Target, the NinB protein from Pseudomonadota: MRQRMLNPKSFLLIGASQQAAAQAFLANLPLDADEPLEVVVRERQKPRRMSQNALMWAGPLRDISEQAWVQGQRFAAEVWHEQFKRDYLPEEFDPELCLEGYRKWDFTPRGDRVLVGSTTMLTRRGMTQYLQMVEAAGAALGVQFGAREGQ

Starting nanobody (VHH), numbered sequentially along the chain: QVQLQESGGGLVQAGGSLRLSCAVSGSIPLILETDWYRQAPGKQRELVASLGLLGKTEYADSVKGRFTITRDNAKNTVYLQMNSLKPEDTAVYYCHAAGFTRSNKKSVFDYWGQGTQVTVSS

This is the structural model for those sequences.
Amino acid sequence: MRQRMLNPKSFLLIGASQQAAAQAFLANLPLDADEPLEVVVRERQKPRRMSQNALMWAGPLRDISEQAWVQGQRFAAEVWHEQFKRDYLPEEFDPELCLEGYRKWDFTPRGDRVLVGSTTMLTRRGMTQYLQMVEAAGAALGVQFGAREGQ
Amino acid sequence: QVQLQESGGGLVQAGGSLRLSCAVSGSIPLILETDWYRQAPGKQRELVASLGLLGKTEYADSVKGRFTITRDNAKNTVYLQMNSLKPEDTAVYYCHAAGFTRSNKKSVFDYWGQGTQVTVSS
């Protein structure tokens, strides 16, 4: 039985030693014609780290949570995060906007959709587009960004 | 407790119209999204229409141009206007909301109505 837990592995090919490590890794992979492995080579797209998502929380989401009023009430940044994910995450996989494995929705056996999309699965370009929509929504609610960040 | 109550279903001739209502009552949470799903016998539920907190709408391709979702915030009620009804629209229609509770603003919860039957005769 082939081990199913071959987690995705990536190598940053910046020089000969990194290339040699990638070659050695490929040479030792378990092979199974009924369950083949796939190798993908592409230009590097850095995934966002947790600290980079902290900038979203400390900037746009915080500004909106402190300034935007909806029906006489303000809401925590966590509430706005859930709302904006539902509104602005890409509906379909797009390799310019999304990292591999990205899905916005999954479905229960009954057919109900469940939000499984995450901003951590956006590329740099995808996150830029997402934040532009978030900031536009905040601006429509009277939020001033840029008081701290020049925008 | 949050309650979603659908109304407005029934029997209608093909080409006719119905307006479904979904009233939200009880310990009303912050609702991020209100949806209509439908389920025909032997099929999975399918999303029919969705309305977000900020007004964004989505529609299934099969109903686009014929169905409209709207909200009356004063009544905490969401409507589905169904025009040009077809026999294929026959199903139980369910109201669904996703939101936060008053006591727990860290988790999103799902709330469902019991459903209302829509039957479109030819």
């Amino acid at each position: 039985m082939r081990q199913r837990m071959l987690n995705p592995k990536s190598f940053l090919l910046i020089g000969a030693s990194q290339q040699a490590a990638a070659q050695a890794f490929l040479a030792n992979l378990p092979l199974d014609a009924d369950e083949p492995l796939e190798v993908v080579v592409r230009e590097r797209q850095k995934p966002r780290r947790m600290s980079q998502n902290a900038l979203m929380w400390a900037g746009p989401l915080r500004d909106i949570s402190e300034q935007a009023w909806v029906q006489g009430q303000r809401f925590a940044a966590e509430v706005w995060h859930e709302q904006f994910k539902r509104d602005y995450l890409p509906e379909e996989f797009d390799p310019e906007l999304c990292l591999e494995g990205y899905r916005k929705w999954d479905f229960t056996p009954r057919g109900d959709r469940v939000l499984v999309g995450s901003t951590t699965m956006l590329t740099r370009r995808g996150m830029t587009q997402y934040l532009q929509m978030v900031e536009a929504a905040g601006a429509a609610l009277g939020v001033q960004f840029g008081a701290r960040e020049g925008q | 407790q949050v309650q979603l109550q659908e109304s407005g279903g029934g029997l209608v001739q093909a080409g006719g119209s119905l307006r479904l209502s979904c009233a939200v009552s009880g310990s009303i949470p912050l609702i991020l999204e209100t949806d209509w799903y439908r389920q025909a016998p032997g099929k999975q539920r399918e999303l029919v229409a969705s309305l977000g907190l900020l007004g964004k709408t989505e529609y299934a391709d099969s109903v686009k141009g014929r169905f409209t979702i709207t909200r009356d915030n004063a009544k905490n009620t969401v409507y589905l206007q169904m025009n040009s009804l077809k026999p294929e629209d026959t199903a139980v229609y369910y109201c669904h909301a996703a939101g936060f509770t008053r006591s727990n603003k860290k988790s999103v919860f799902d709330y469902w109505g019991q459903g209302t039957q829509v039957t479109v005769s030819s």

All structures and effects on binding were computed, and only experiments could confirm them.

## Step 1: L32I/L54M

The binder mutations L32I/L54M scored about level with the starting design, which remained the template for further changes. In CDR1, I32 kept the leucine's contact with target R86 and added E82. In CDR2, M54 still lay against target W80 and also reached F84. The wider contacts brought no net predicted gain.

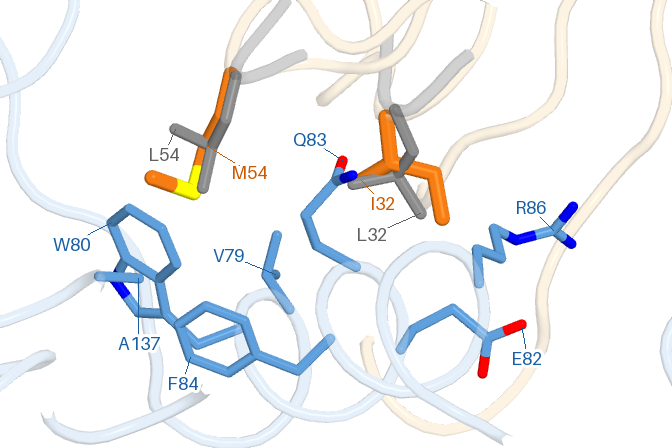
L32I/L54M near target W80, E82, F84 and R86, with old side chains in gray, new ones in orange and target residues in blue. In every panel, a dashed line is a polar contact in that particular model; the text follows the consensus of the predictions, so the two can differ.

## Step 2: L54D

L54D was strongly disfavored by the calculation and was discarded. Binder L54 had rested against target W80, whereas the variant could not be placed reliably. Exchanging a hydrophobic side chain for a short, charged one probably removed that packing and left a carboxylate poorly solvated beside the aromatic ring.

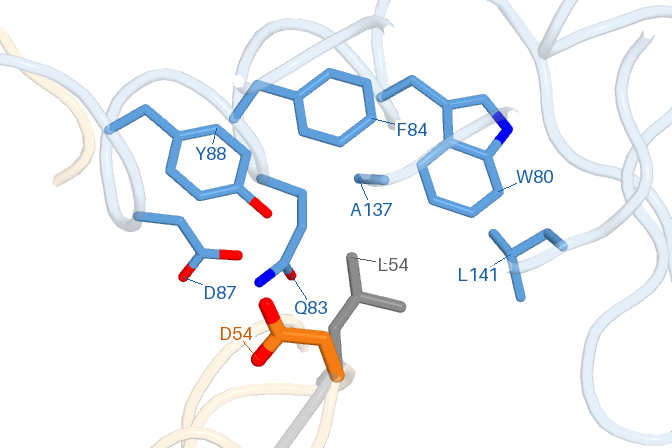
L54D overlaid on the template's pose, near target W80, F84 and D87.

## Step 3: K56D/K105H

K56D/K105H scored far below the template and was not kept. Binder K56 had touched target D87, hydrogen-bonded to its backbone and formed a salt bridge with E91, although it also lay near target K104. Binder K105, in CDR3, had only grazed the target. The variant's binding mode was uncertain. Repulsion between D56 and the acidic target residues was a plausible cause, but the mutations were not tested separately.

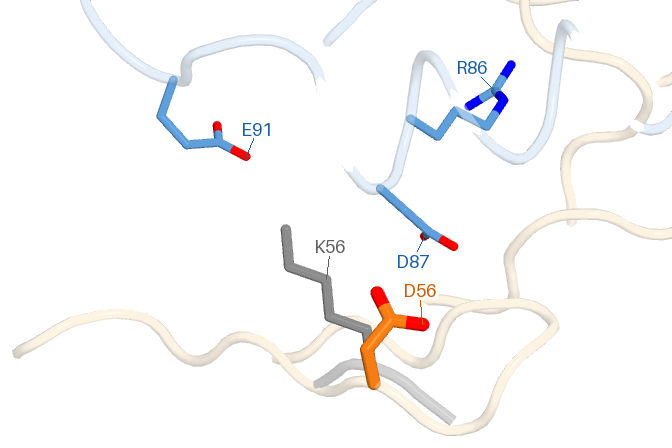
K56D superimposed on the template's pose, with target R86, D87 and E91.

## Step 4: L30V/E58S

L30V/E58S came out ahead in the prediction and became the template. In CDR1, L30 had contacted target F75, while the shorter, branched V30 met both F75 and V79. In CDR2, E58 had formed a salt bridge with target R113 but sat close to the like-charged E91; S58 made no lasting contact. Better hydrophobic fit, relief of repulsion or both may have outweighed the lost salt bridge.

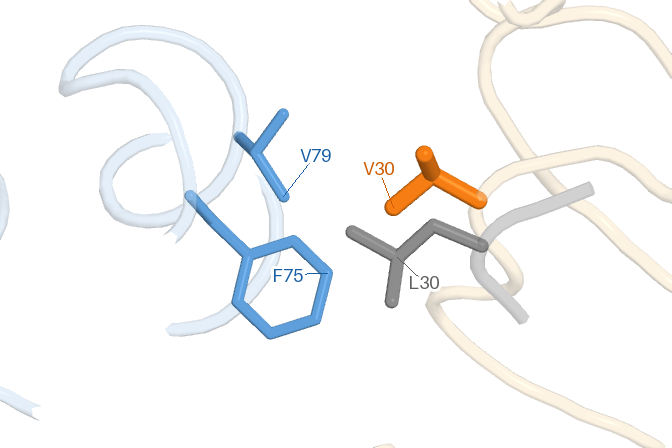
L30V beside target F75 and V79.

## Step 5: R102S/K105R

R102S/K105R left the prediction essentially unchanged, and the template was retained. Neither arginine nor serine at binder position 102 engaged the target consistently. Binder K105 brushed target E78, and R105 brushed A76 and E78. Both CDR3 positions appeared too peripheral for these mutations to matter.

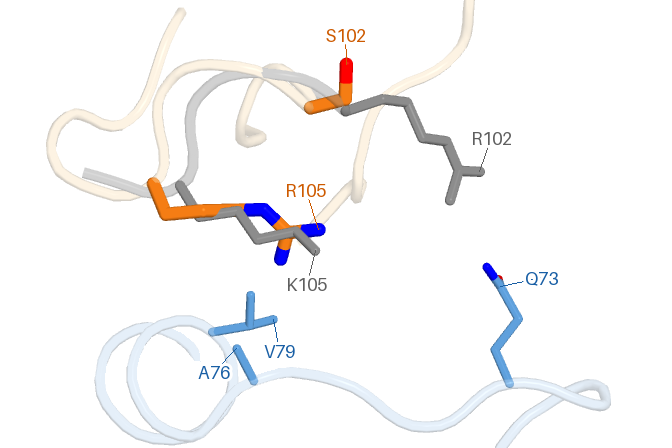
R102S/K105R with target Q73, A76 and V79.

## Step 6: V30L/A98D

V30L/A98D was expected to reduce affinity sharply and was dropped. Binder L30 touched target F75 and V79, as valine had. In CDR3, A98 had made only marginal contact with target R86, whereas D98 formed a salt bridge with it, and binder V108 lost its contact with target E82. The new ion pair may not have repaid the cost of burying a charge and disturbing CDR3, although V30L could also have contributed.

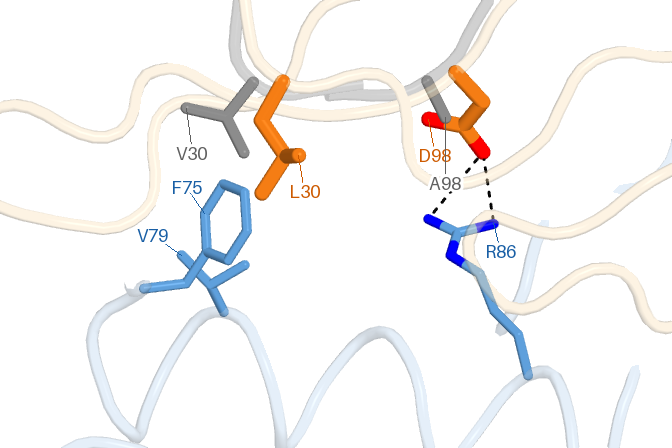
V30L/A98D with target F75, V79 and R86.

## Step 7: V30L/L53F

The calculation disfavored V30L/L53F, so the template stood. Binder L30 retained target F75 but lost V79. In CDR2, L53 had lain against target F75 and Q83, with a backbone hydrogen bond to Q83. F53 additionally reached V70 and W80 but lacked that bond, while binder R45 gained a salt bridge with target D112. The losses at position 30 or 53 may have counted for more than the added contacts.

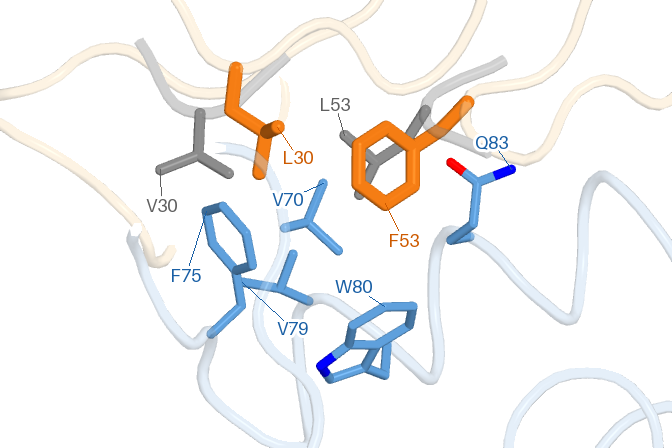
V30L/L53F among target V70, F75, V79, W80 and Q83.

## Step 8: V30I/L53V

V30I/L53V scored below the template and was set aside. Binder I30 touched target F75 but no longer V79, and V53 kept only its packing against target Q83, losing F75 and the backbone hydrogen bond. Thinner coverage of the hydrophobic patch was a likely explanation, despite a new salt bridge between binder D35 and target R113.

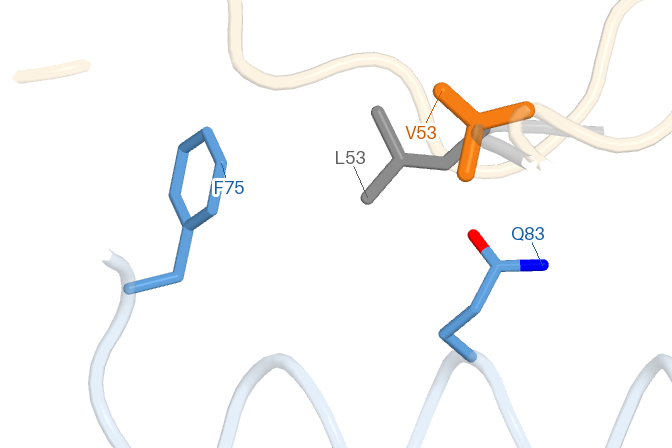
L53V beside target F75 and Q83.

## Step 9: S50E/G52F

S50E/G52F came out far behind in the prediction and was rejected. In the template's CDR2, S50 hydrogen-bonded to target R113 and G52 lightly touched Q83. No dependable complex was obtained for the variant. Glutamate could in principle pair with R113, but either enlarged side chain may have crowded this part of the interface.

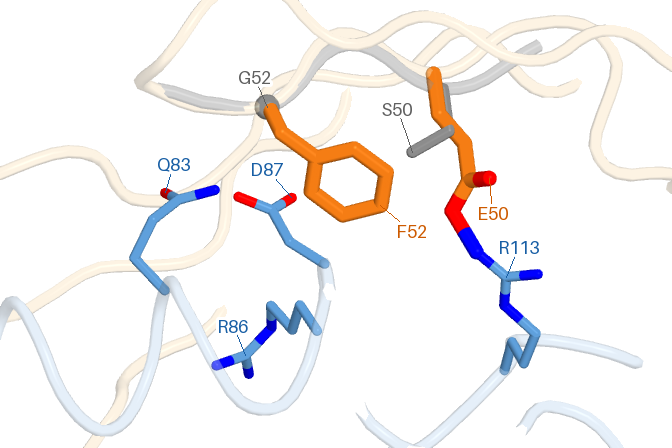
S50E/G52F with target Q83, R86, D87 and R113.

## Step 10: L32V/E33K

A large loss of affinity was predicted for L32V/E33K, which was not carried forward. Binder L32 had nestled against target E82, Q83 and R86, and E33 had formed salt bridges with target R86 and R113. The variant's placement was too uncertain to assign contacts. Reversing the charge beside these arginines probably turned attraction into repulsion, though the shorter V32 may also have cost packing.

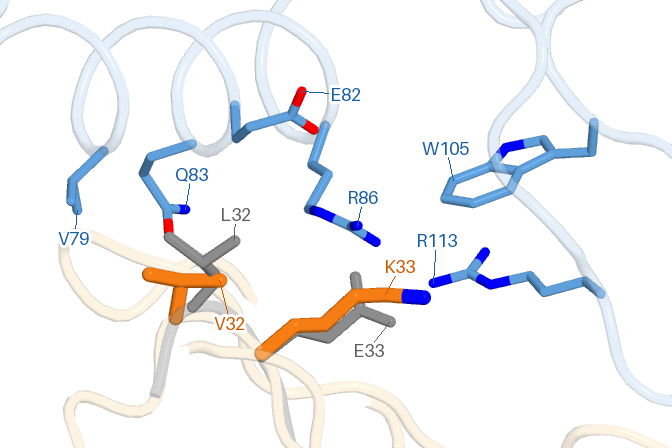
L32V/E33K laid onto the template's pose, near target E82, Q83, R86 and R113.

## Step 11: F100Y

F100Y came out behind in the prediction and was not adopted. In CDR3, F100 had contacted target E78, V79 and E82, while Y100 kept only V79 and E82. Accommodating the polar hydroxyl may have shifted the ring away from E78.

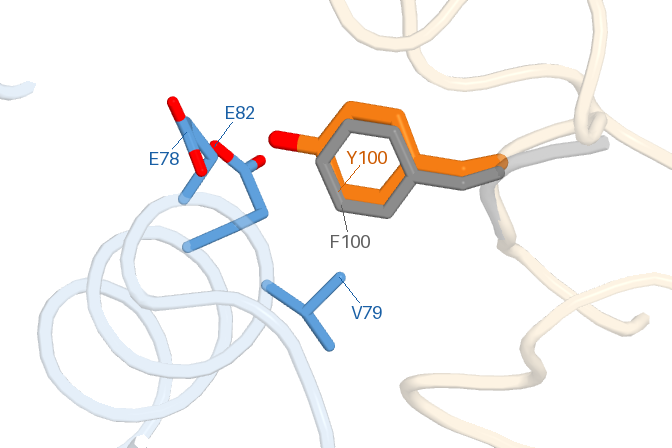
F100Y beside target E78, V79 and E82.

## Step 12: P29Y

P29Y was expected to enhance affinity, and the variant became the template. Binder P29, in CDR1, had made no stable contact, whereas Y29 packed against target F75. Binder L53 lost its own contact with F75. The tyrosine ring plausibly made a better partner for this aromatic residue, and removing proline may also have let the loop adjust.

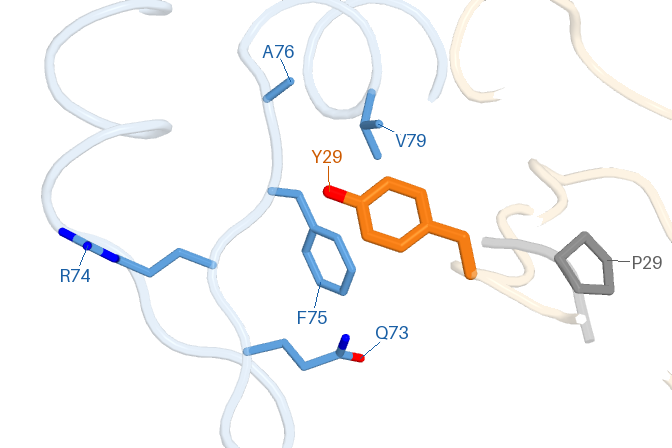
P29Y near target Q73, R74 and F75.

## Step 13: G52S/F100Y

G52S/F100Y scored above the template and replaced it. Where binder G52 had only skimmed target Q83, S52 hydrogen-bonded to target D87. Binder Y100 kept target V79 but lost E82, and packing was also lost between binder V30 and target V79 and between binder E33 and target R86. Because F100Y alone had been disfavored, the serine's hydrogen bond was the likelier source of the gain, although that earlier comparison used a template without Y29.

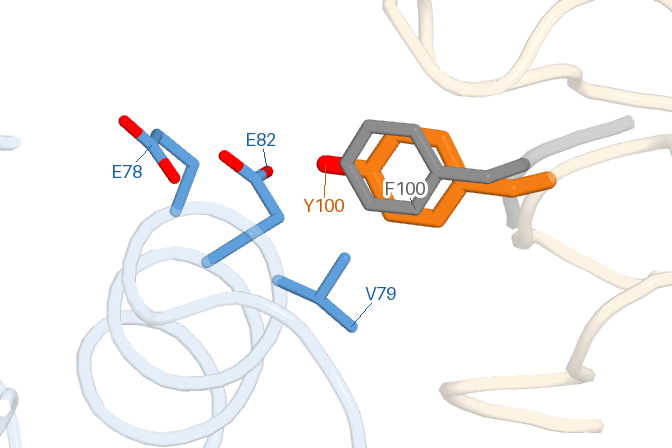
F100Y with target E78, V79 and E82.

## Step 14: Y29G/L53F

Y29G/L53F was heavily disfavored in the calculation and was discarded. Binder Y29 had provided packing against target F75 and a backbone hydrogen bond to Q73, and G29 provided neither. Binder F53 added target W80 to the leucine's contacts with V70 and Q83. Loss of the tyrosine ring would fit step 12 as an explanation, but L53F had also appeared in a disfavored variant and may have shared responsibility.

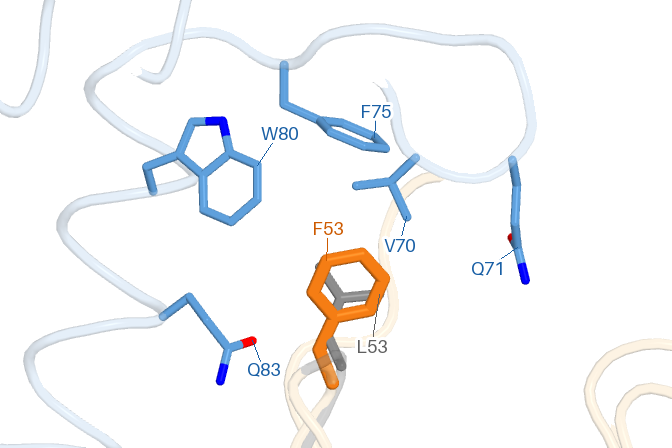
L53F among target V70, F75, W80 and Q83.

## Step 15: S52H/L54I

S52H/L54I scored below the template and was not retained. Binder H52 preserved the hydrogen bond to target D87 and pressed against R86 and D87, while I54 still touched target W80. Binder D35 gained a salt bridge with target R113, but binder L32 lost contact with R86. The larger histidine may have displaced L32, or the branching of I54 may have suited W80 less well; the contacts did not settle which.

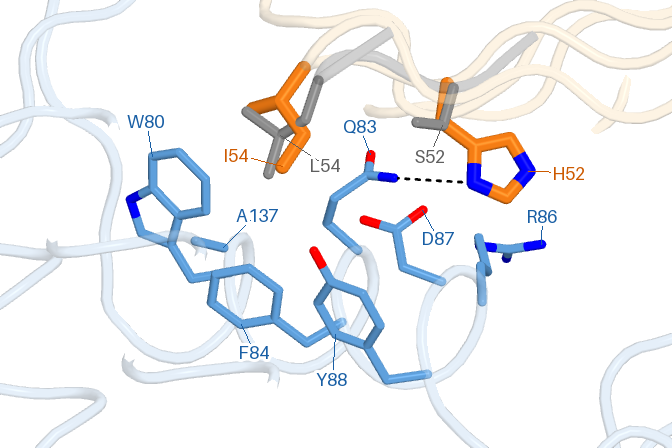
S52H/L54I near target W80, F84, R86 and D87.

## Final design and target preferences

The best design came from step 13. It carried P29Y/L30V/G52S/E58S/F100Y and scored far above the starting nanobody, with a confidently predicted interface.

Final sequence: QVQLQESGGGLVQAGGSLRLSCAVSGSIYVILETDWYRQAPGKQRELVASLSLLGKTSYADSVKGRFTITRDNAKNTVYLQMNSLKPEDTAVYYCHAAGYTRSNKKSVFDYWGQGTQVTVSS

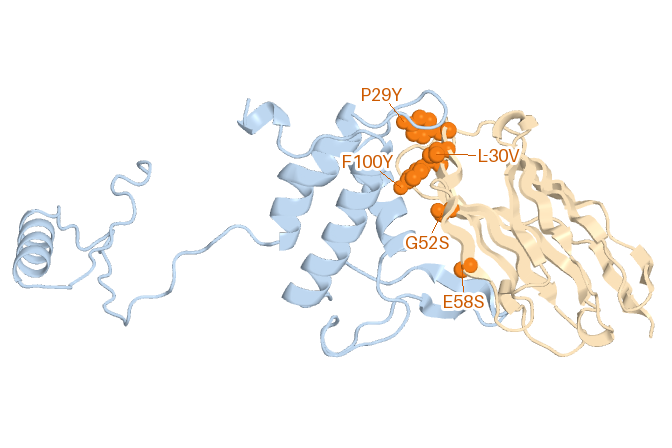
The final complex, with the target in pale blue, the binder in pale orange and side chains that differ from the start as orange spheres.

The predictions favored hydrophobic coverage of target V70, F75, V79 and W80. In the binder, this meant an aromatic Y29 and a compact V30 against F75, with leucines at 53, against V70 and Q83, and at 54, against W80. Binder L32 and V108 packed along the target helix around E82. An aromatic ring at binder position 100 covered V79, with no evidence that tyrosine was preferable to phenylalanine.

On the polar surface, the favored design kept an acidic E33 paired with target R86 and R113, small hydrogen-bonding serines at 50 and 52 facing target R113 and D87, and K56 against D87. Binder framework residues Y37, Q44, R45, L47 and W112 engaged target P109 to R113 but were never varied.

The calculation disfavored aspartate at binder position 54, as well as variants with aspartate at 56 or 98, lysine at 33, glutamate at 50, a bulky residue at 52, phenylalanine or valine at 53, or glycine at 29. Of these, only L54D was tested alone. Extra contacts or salt bridges did not by themselves improve predicted affinity.